Q: The target is an XRE family transcriptional regulator from Clostridiaceae.

Target sequence: MEDVKMITKKDVMEELQLLIEKYKFNIDVISRLIGVKKEVILSQDEKKLFENSKDFSKMSNLISMLELSGKDDADFKIGAFLRVLLEYHSISAETIALMSGVSEKEVIDLVENPKLVSLESKYKISKTVMSLRFLLKELEP

Starting minibinder: MKEEFKELLKILKKSAKTDAKANKAFRYLLLYLEFEGVDPSDIEGVLKVFKKYQNMFYVRASSPELQEAILKVMKAFKQ

In silico complex, binder last:
Amino acid sequence: MEDVKMITKKDVMEELQLLIEKYKFNIDVISRLIGVKKEVILSQDEKKLFENSKDFSKMSNLISMLELSGKDDADFKIGAFLRVLLEYHSISAETIALMSGVSEKEVIDLVENPKLVSLESKYKISKTVMSLRFLLKELEP
Amino acid sequence: MKEEFKELLKILKKSAKTDAKANKAFRYLLLYLEFEGVDPSDIEGVLKVFKKYQNMFYVRASSPELQEAILKVMKAFKQ
């Protein structure tokens, strides 16, 4: 707490390189999404990266995708997005269950205790969550 | 809204002591404040910065408690 240190500009550049090198994101796509020329990204010069960035939020959004990786978090992350539908968008568990072809209890369990939910049901619910999230971003940007 | 946000900050600071993901989220908040030129003691300014970056905090939420606290603030922004 008292010794909490800010994320450095170099740390940000390193996470951006991780997207390219480990996760194989196309650098031309990254350049377009964050609005920074690929030559600056390739230079690995964090000072130039920040000098050429007008809005840090786009870059920060992109590198936050690293928090979506990892098998250990899958149930929790699927539950997190399901929770947004239930609580932020007020789409009922009953609706999601009917659309997914599963029970309402399975939908609730995926949020509260995902270990109780079969892989098949997680797949069916995840399809619905992904579809609704995609459409809602069009309707409620 | 200030009350929900103050509660969120309390939970985030507590979580940051024991949870690496929450710690990283808190450390990113500090970078965002620096980038935006906002004094950490300016609660109104910190709230505006949080609003700008709110999705990134939700993605980094490491517990149901933190998810709930963030969603309360996000819903308050929605009015």

All structures and binding effects here are computed, not measured.

What does Y32R do? The binder's Y32, in helix 2, lies against target F56 and hydrogen-bonds to S60.

A: It is predicted to be very harmful, leaving no reliable binding pose. A long, charged side chain probably fits poorly beside the target's phenylalanine.

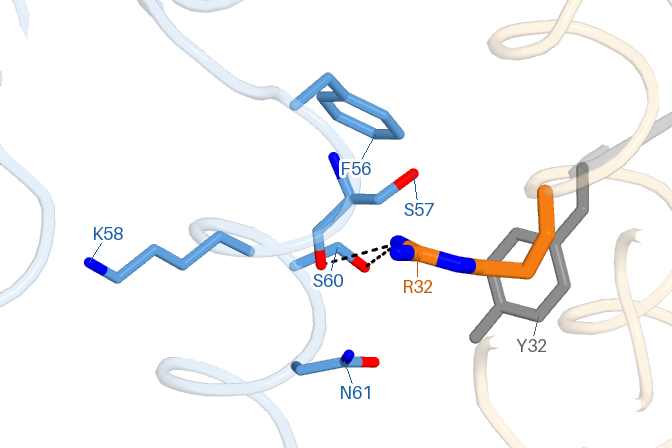
Y32R near target F56 and S60, with the old side chain gray, the new one orange and target residues blue. Each close-up shows one of several predicted models, with close polar atoms joined by dashes; only those that persist from model to model count as bonds in the text.

Q: What about Y28K with L31Q? In the same helix, Y28 touches target I7, V12 and I63 and hydrogen-bonds to E15, while L31 touches I7 and F56.

A: The pair is predicted to be harmful, and the pose becomes uncertain. Both swaps put polar groups against a greasy surface, though their effects cannot be separated.

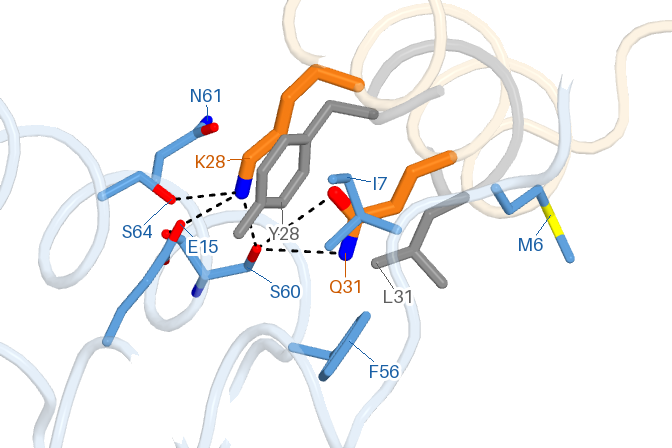
Y28K and L31Q near target I7, E15 and F56.

Q: And L31V with Y32K, where both original residues rest on target F56?

A: This variant is predicted to be severely harmful, with no dependable pose. Valine has less reach and lysine adds charge, so either could spoil the packing.

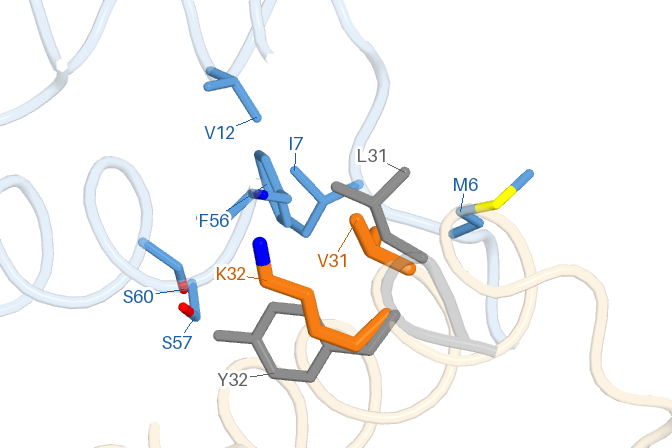
L31V and Y32K, laid onto the parent's pose, near target I7, F56 and S60.

Q: How does Y28E fare, replacing the tyrosine that bonds to target E15?

A: It is predicted to be very harmful, and no convincing complex forms. Glutamate likely repels E15 and cannot cover the nearby hydrophobic residues as a ring does.

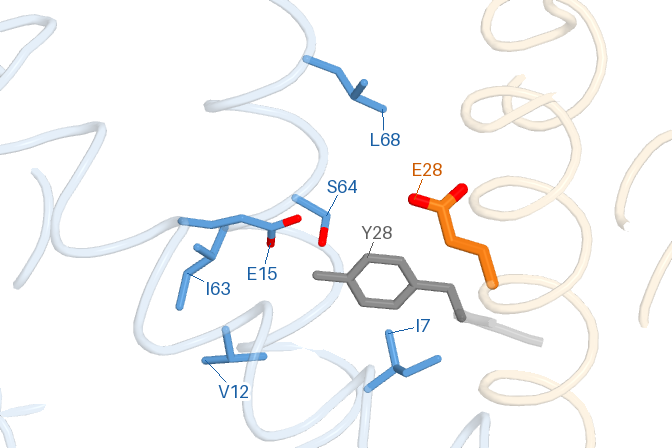
Y28E near target V12, E15 and I63.

Q: What of K24Q with L71Q? The binder's K24 forms salt bridges with target E15 and E67, and its L71, in helix 4, leans on R83 and E87.

A: Together they are predicted to be highly harmful, leaving the placement unresolved. Losing the charge pairing, the hydrophobic contact or both could explain it.

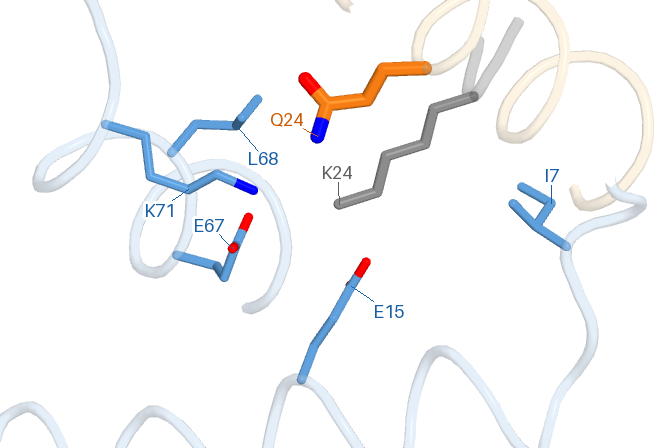
K24Q near target E15 and E67.

Q: The binder's F35 sits against target F50 and F56. What happens with F35K?

A: That swap is predicted to be harmful, with no trustworthy pose. The aromatic patch presumably prefers a nonpolar partner.

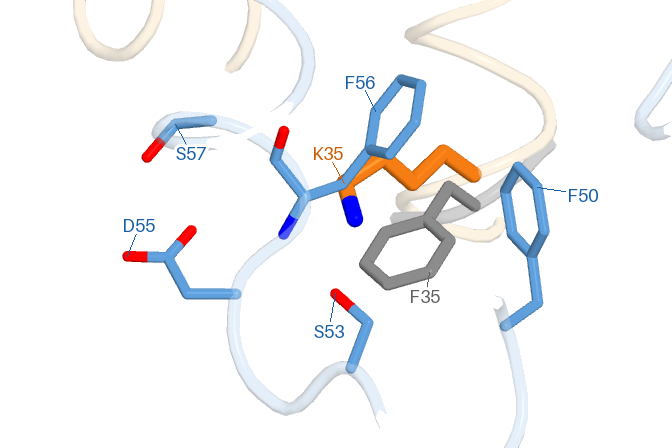
F35K, laid onto the parent's pose, near target F50 and F56.

Q: And K24R with K78Y? K24 pairs with target E15 and E67, while the binder's K78 touches Y88 and hydrogen-bonds to its backbone.

A: The combination is predicted to be very harmful, and the pose is uncertain. Arginine preserves the charge, so its shape or the lost K78 bond may be responsible.

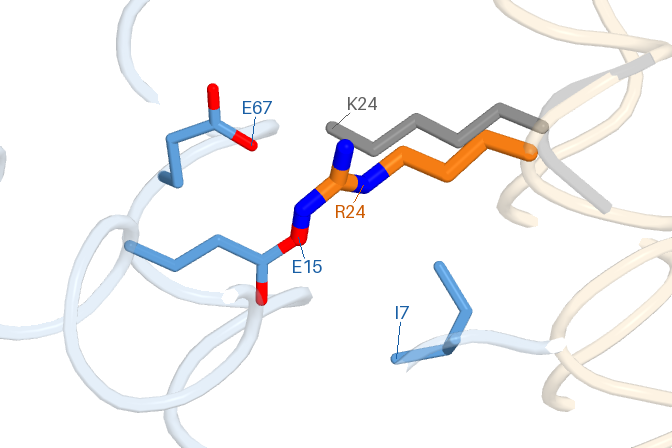
K24R near target E15 and E67.

Q: What about F35L, E68K and K75I? F35 meets target F50 and F56, while in helix 4, E68 grazes target R83 and K75 rests on Y88.

A: These are predicted to be helpful, and the variant becomes the parent sequence. The binder shifts: L35 contacts target F56 and S57, I75 stays on Y88, and K68 lies against R83 despite their like charges. Its R27 gains backbone bonds to target K5 and I7, while K24 loses E67. Better nonpolar fit may contribute, but no single swap can take the credit.

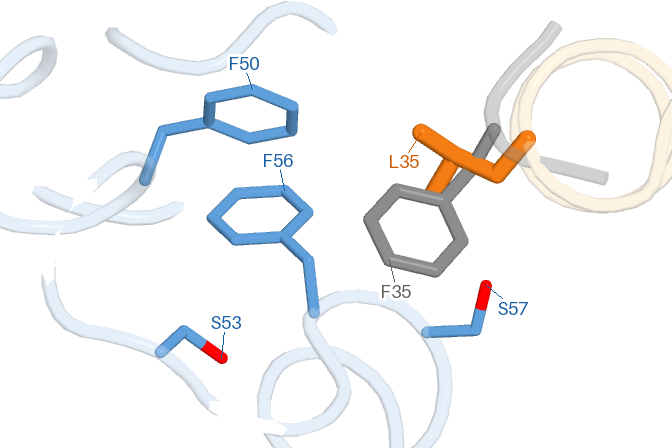
F35L near target F50, F56 and S57.

Q: How about N23F with A61F? N23 only brushes target V4, and A61, in a binder loop, brushes F76.

A: The pair is predicted to be harmful. F23 settles on V4, F61 still hardly reaches F76, and the binder's V59 loses target L68. The added bulk seems to buy little.

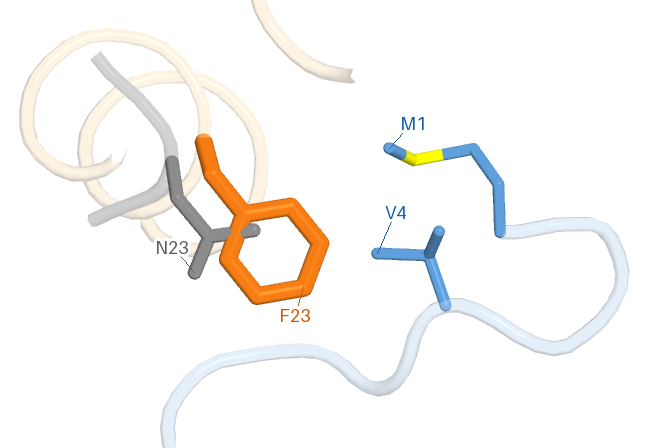
N23F near target M1 and V4.

Q: What does Y32A do? In the parent sequence, Y32 now touches target S57 and hydrogen-bonds to N61.

A: It is predicted to be helpful and is carried forward. A32 contacts target F56 and the pose shifts, with binder K21 pairing with target E67 and R27 hydrogen-bonding to T8. A small side chain may let helix 2 seat better, which would also fit the poor results with arginine and lysine here.

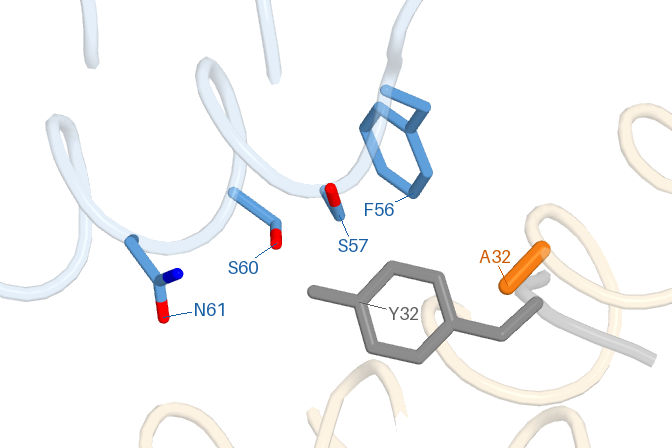
Y32A near target F56, S57 and N61.

Q: And L29F, L31E and M56L? The binder's L29 has no lasting target contact, L31 touches target T8, K9, F50 and F56, and M56, in helix 3, touches S60.

A: This set is predicted to be strongly harmful. The binder moves, E31 retains only target F56, L56 meets N61 and M65, and F29 remains uninvolved. Placing an acid in the hydrophobic patch is a plausible cause, though not an isolated one.

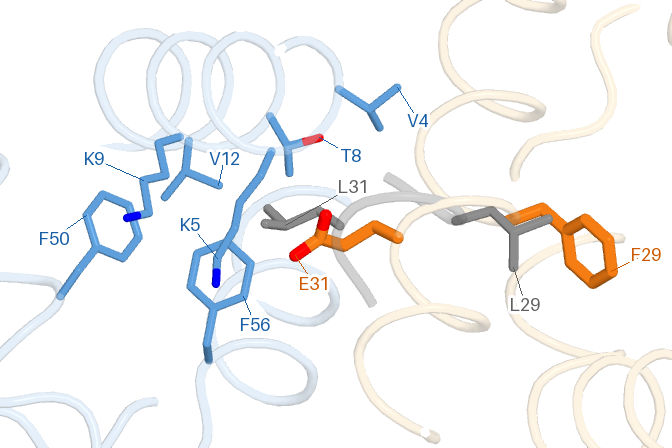
L31E and L29F near target T8, K9, F50 and F56.

Q: What about L71K, where the leucine lies on target R83, E87 and Y88?

A: It is predicted to be very harmful, with no reliable pose. Despite the nearby glutamate, this site probably wants compact packing against the carbon-rich parts of those side chains.

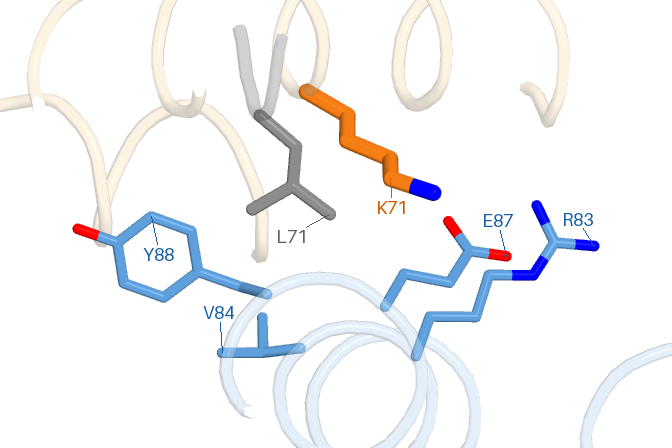
L71K near target R83, E87 and Y88.

Q: The binder's R60, in helix 3, forms salt bridges with target E15 and E67 and touches S64. What does R60V do?

A: The swap is predicted to be severely harmful. Valine merely touches E67, suggesting that this acidic patch needs a long, positive partner.

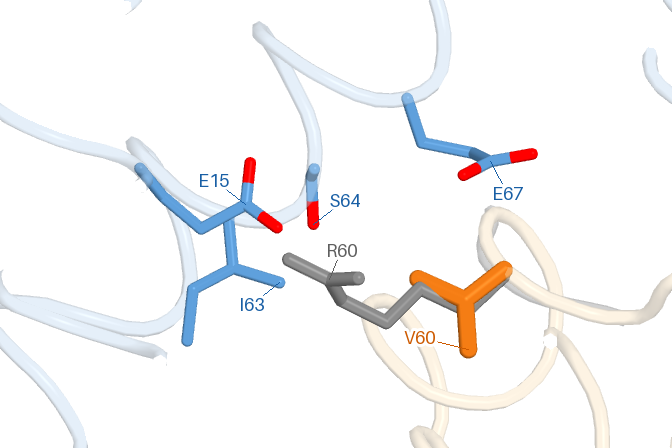
R60V near target E15, S64 and E67.

Q: What of Y53F, Y58M and L71W? Y53 touches target F56, S57 and S60, Y58 touches A80 and V84, and L71 touches R83, E87 and Y88. The tyrosines also hydrogen-bond to the backbones of S57 and A80, respectively.

A: Together they are predicted to be very harmful, and no clear pose emerges. Tryptophan may crowd its site, but the lost Y53 hydroxyl or Y58 ring could also matter.

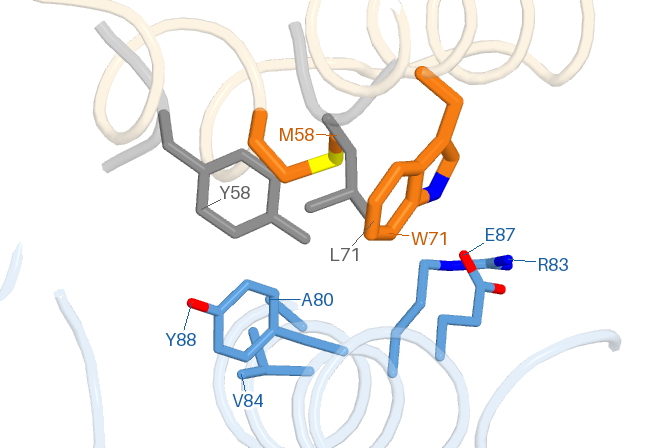
L71W and Y58M near target A80, V84 and Y88.

Q: And L31E, L35Y and Y53R? All three original residues contact target F56, and both leucines reach F50.

A: This variant is predicted to be highly harmful. In a shifted pose, E31 meets target M6 and S57, Y35 meets D55, and R53 just skims D55. All three leave F56, probably because the cluster has become too polar.

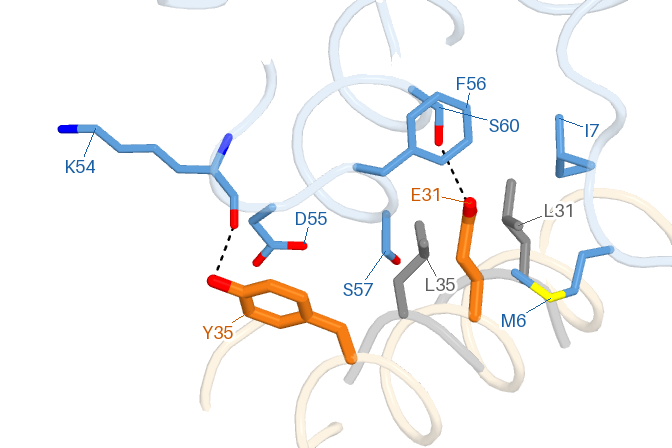
L31E and L35Y near target M6, D55, F56 and S57.

Q: How do R27K and R60E fare? R27 hydrogen-bonds to target T8 and pairs with D11, while R60 pairs with E15 and E67.

A: They are predicted to be very harmful. K27 only touches target V4, E60 faces the like-charged E67, and binder Y28 loses its bond to E15. The charge reversal is a likely contributor, consistent with R60V.

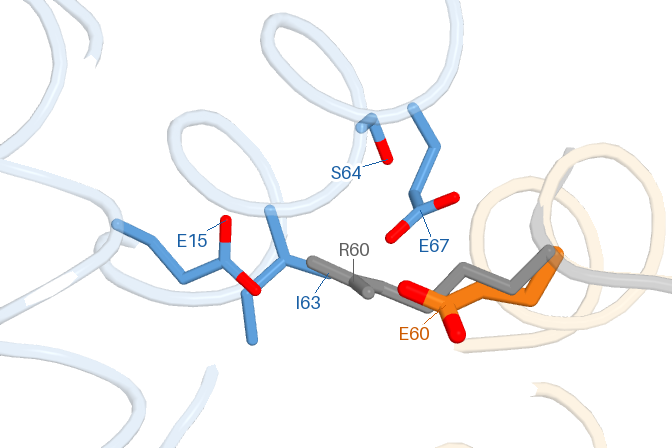
R60E near target E15, I63 and E67.

Q: What about K21N with Y58F? K21 pairs with target E67, and Y58 bonds to the backbone of A80 while touching V84.

A: The pair is predicted to be harmless, with essentially no change, so the parent sequence stays. N21 hardly reaches E67, and F58 rests on target A80, F81 and V84. Either the lost polar contacts matter little, or the effects offset each other.

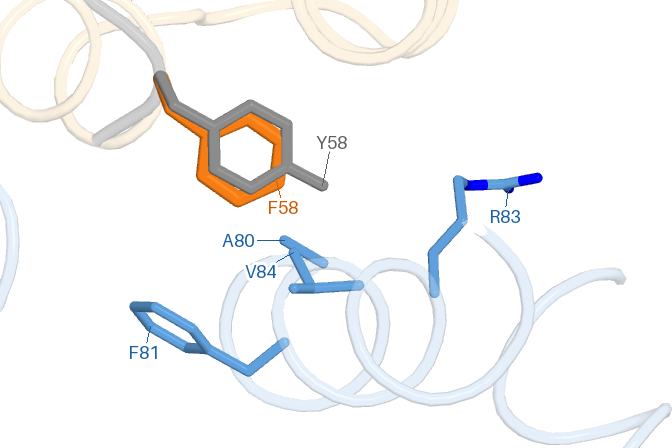
Y58F near target A80, F81 and V84.

Q: And E34D with Y58F? The binder's E34 forms a salt bridge with target K5, and Y58 again lies on A80 and V84.

A: This pair is predicted to be helpful and is kept. D34 retains the salt bridge, and F58 retains the packing without the hydrogen bond. The contacts do not explain the gain, and neither swap is tested alone.

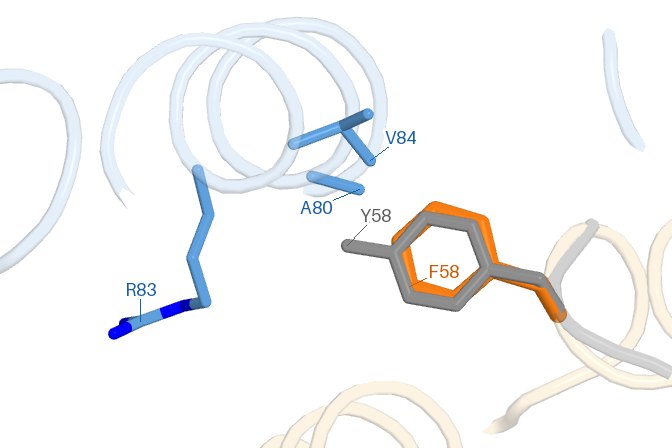
Y58F near target A80, R83 and V84.

Q: Which design is best overall?

A: That last variant, carrying Y32A, E34D, F35L, Y58F, E68K and K75I. It is predicted to be far better than the start, with a confidently modelled interface.

Final sequence: MKEEFKELLKILKKSAKTDAKANKAFRYLLLALDLEGVDPSDIEGVLKVFKKYQNMFFVRASSPELQKAILKVMIAFKQ

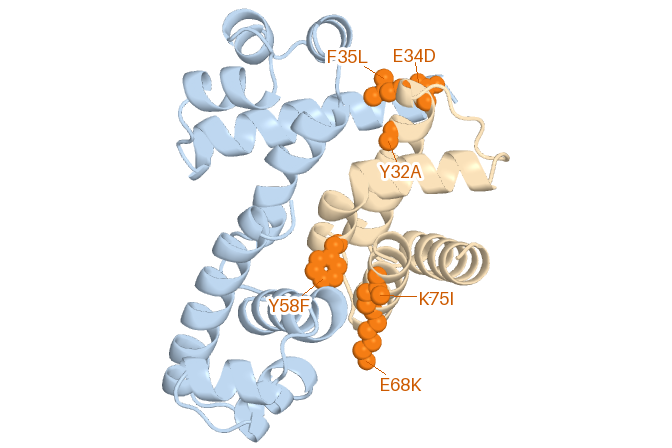
The final complex, with the target pale blue, the binder pale orange and changed side chains as orange spheres.

Q: What does this target want from a binder?

A: The predictions favor nonpolar cover for target F50 and F56, supplied by binder L31 and L35, with a small residue at 32 and Y53 alongside. They favor positive partners for the target's acids, most clearly R60 against E15 and E67. Binder K24 and Y28 also engage E15, and R27 pairs with D11. On target A80, V84 and Y88, they favor packing by binder F58, L71 and I75, with K78 bonding to the Y88 backbone, though only position 71 is tested alone there.

They disfavor charged side chains at binder positions 28, 32, 35 and 71, probably also at 31, and any loss of the positive charge at 60.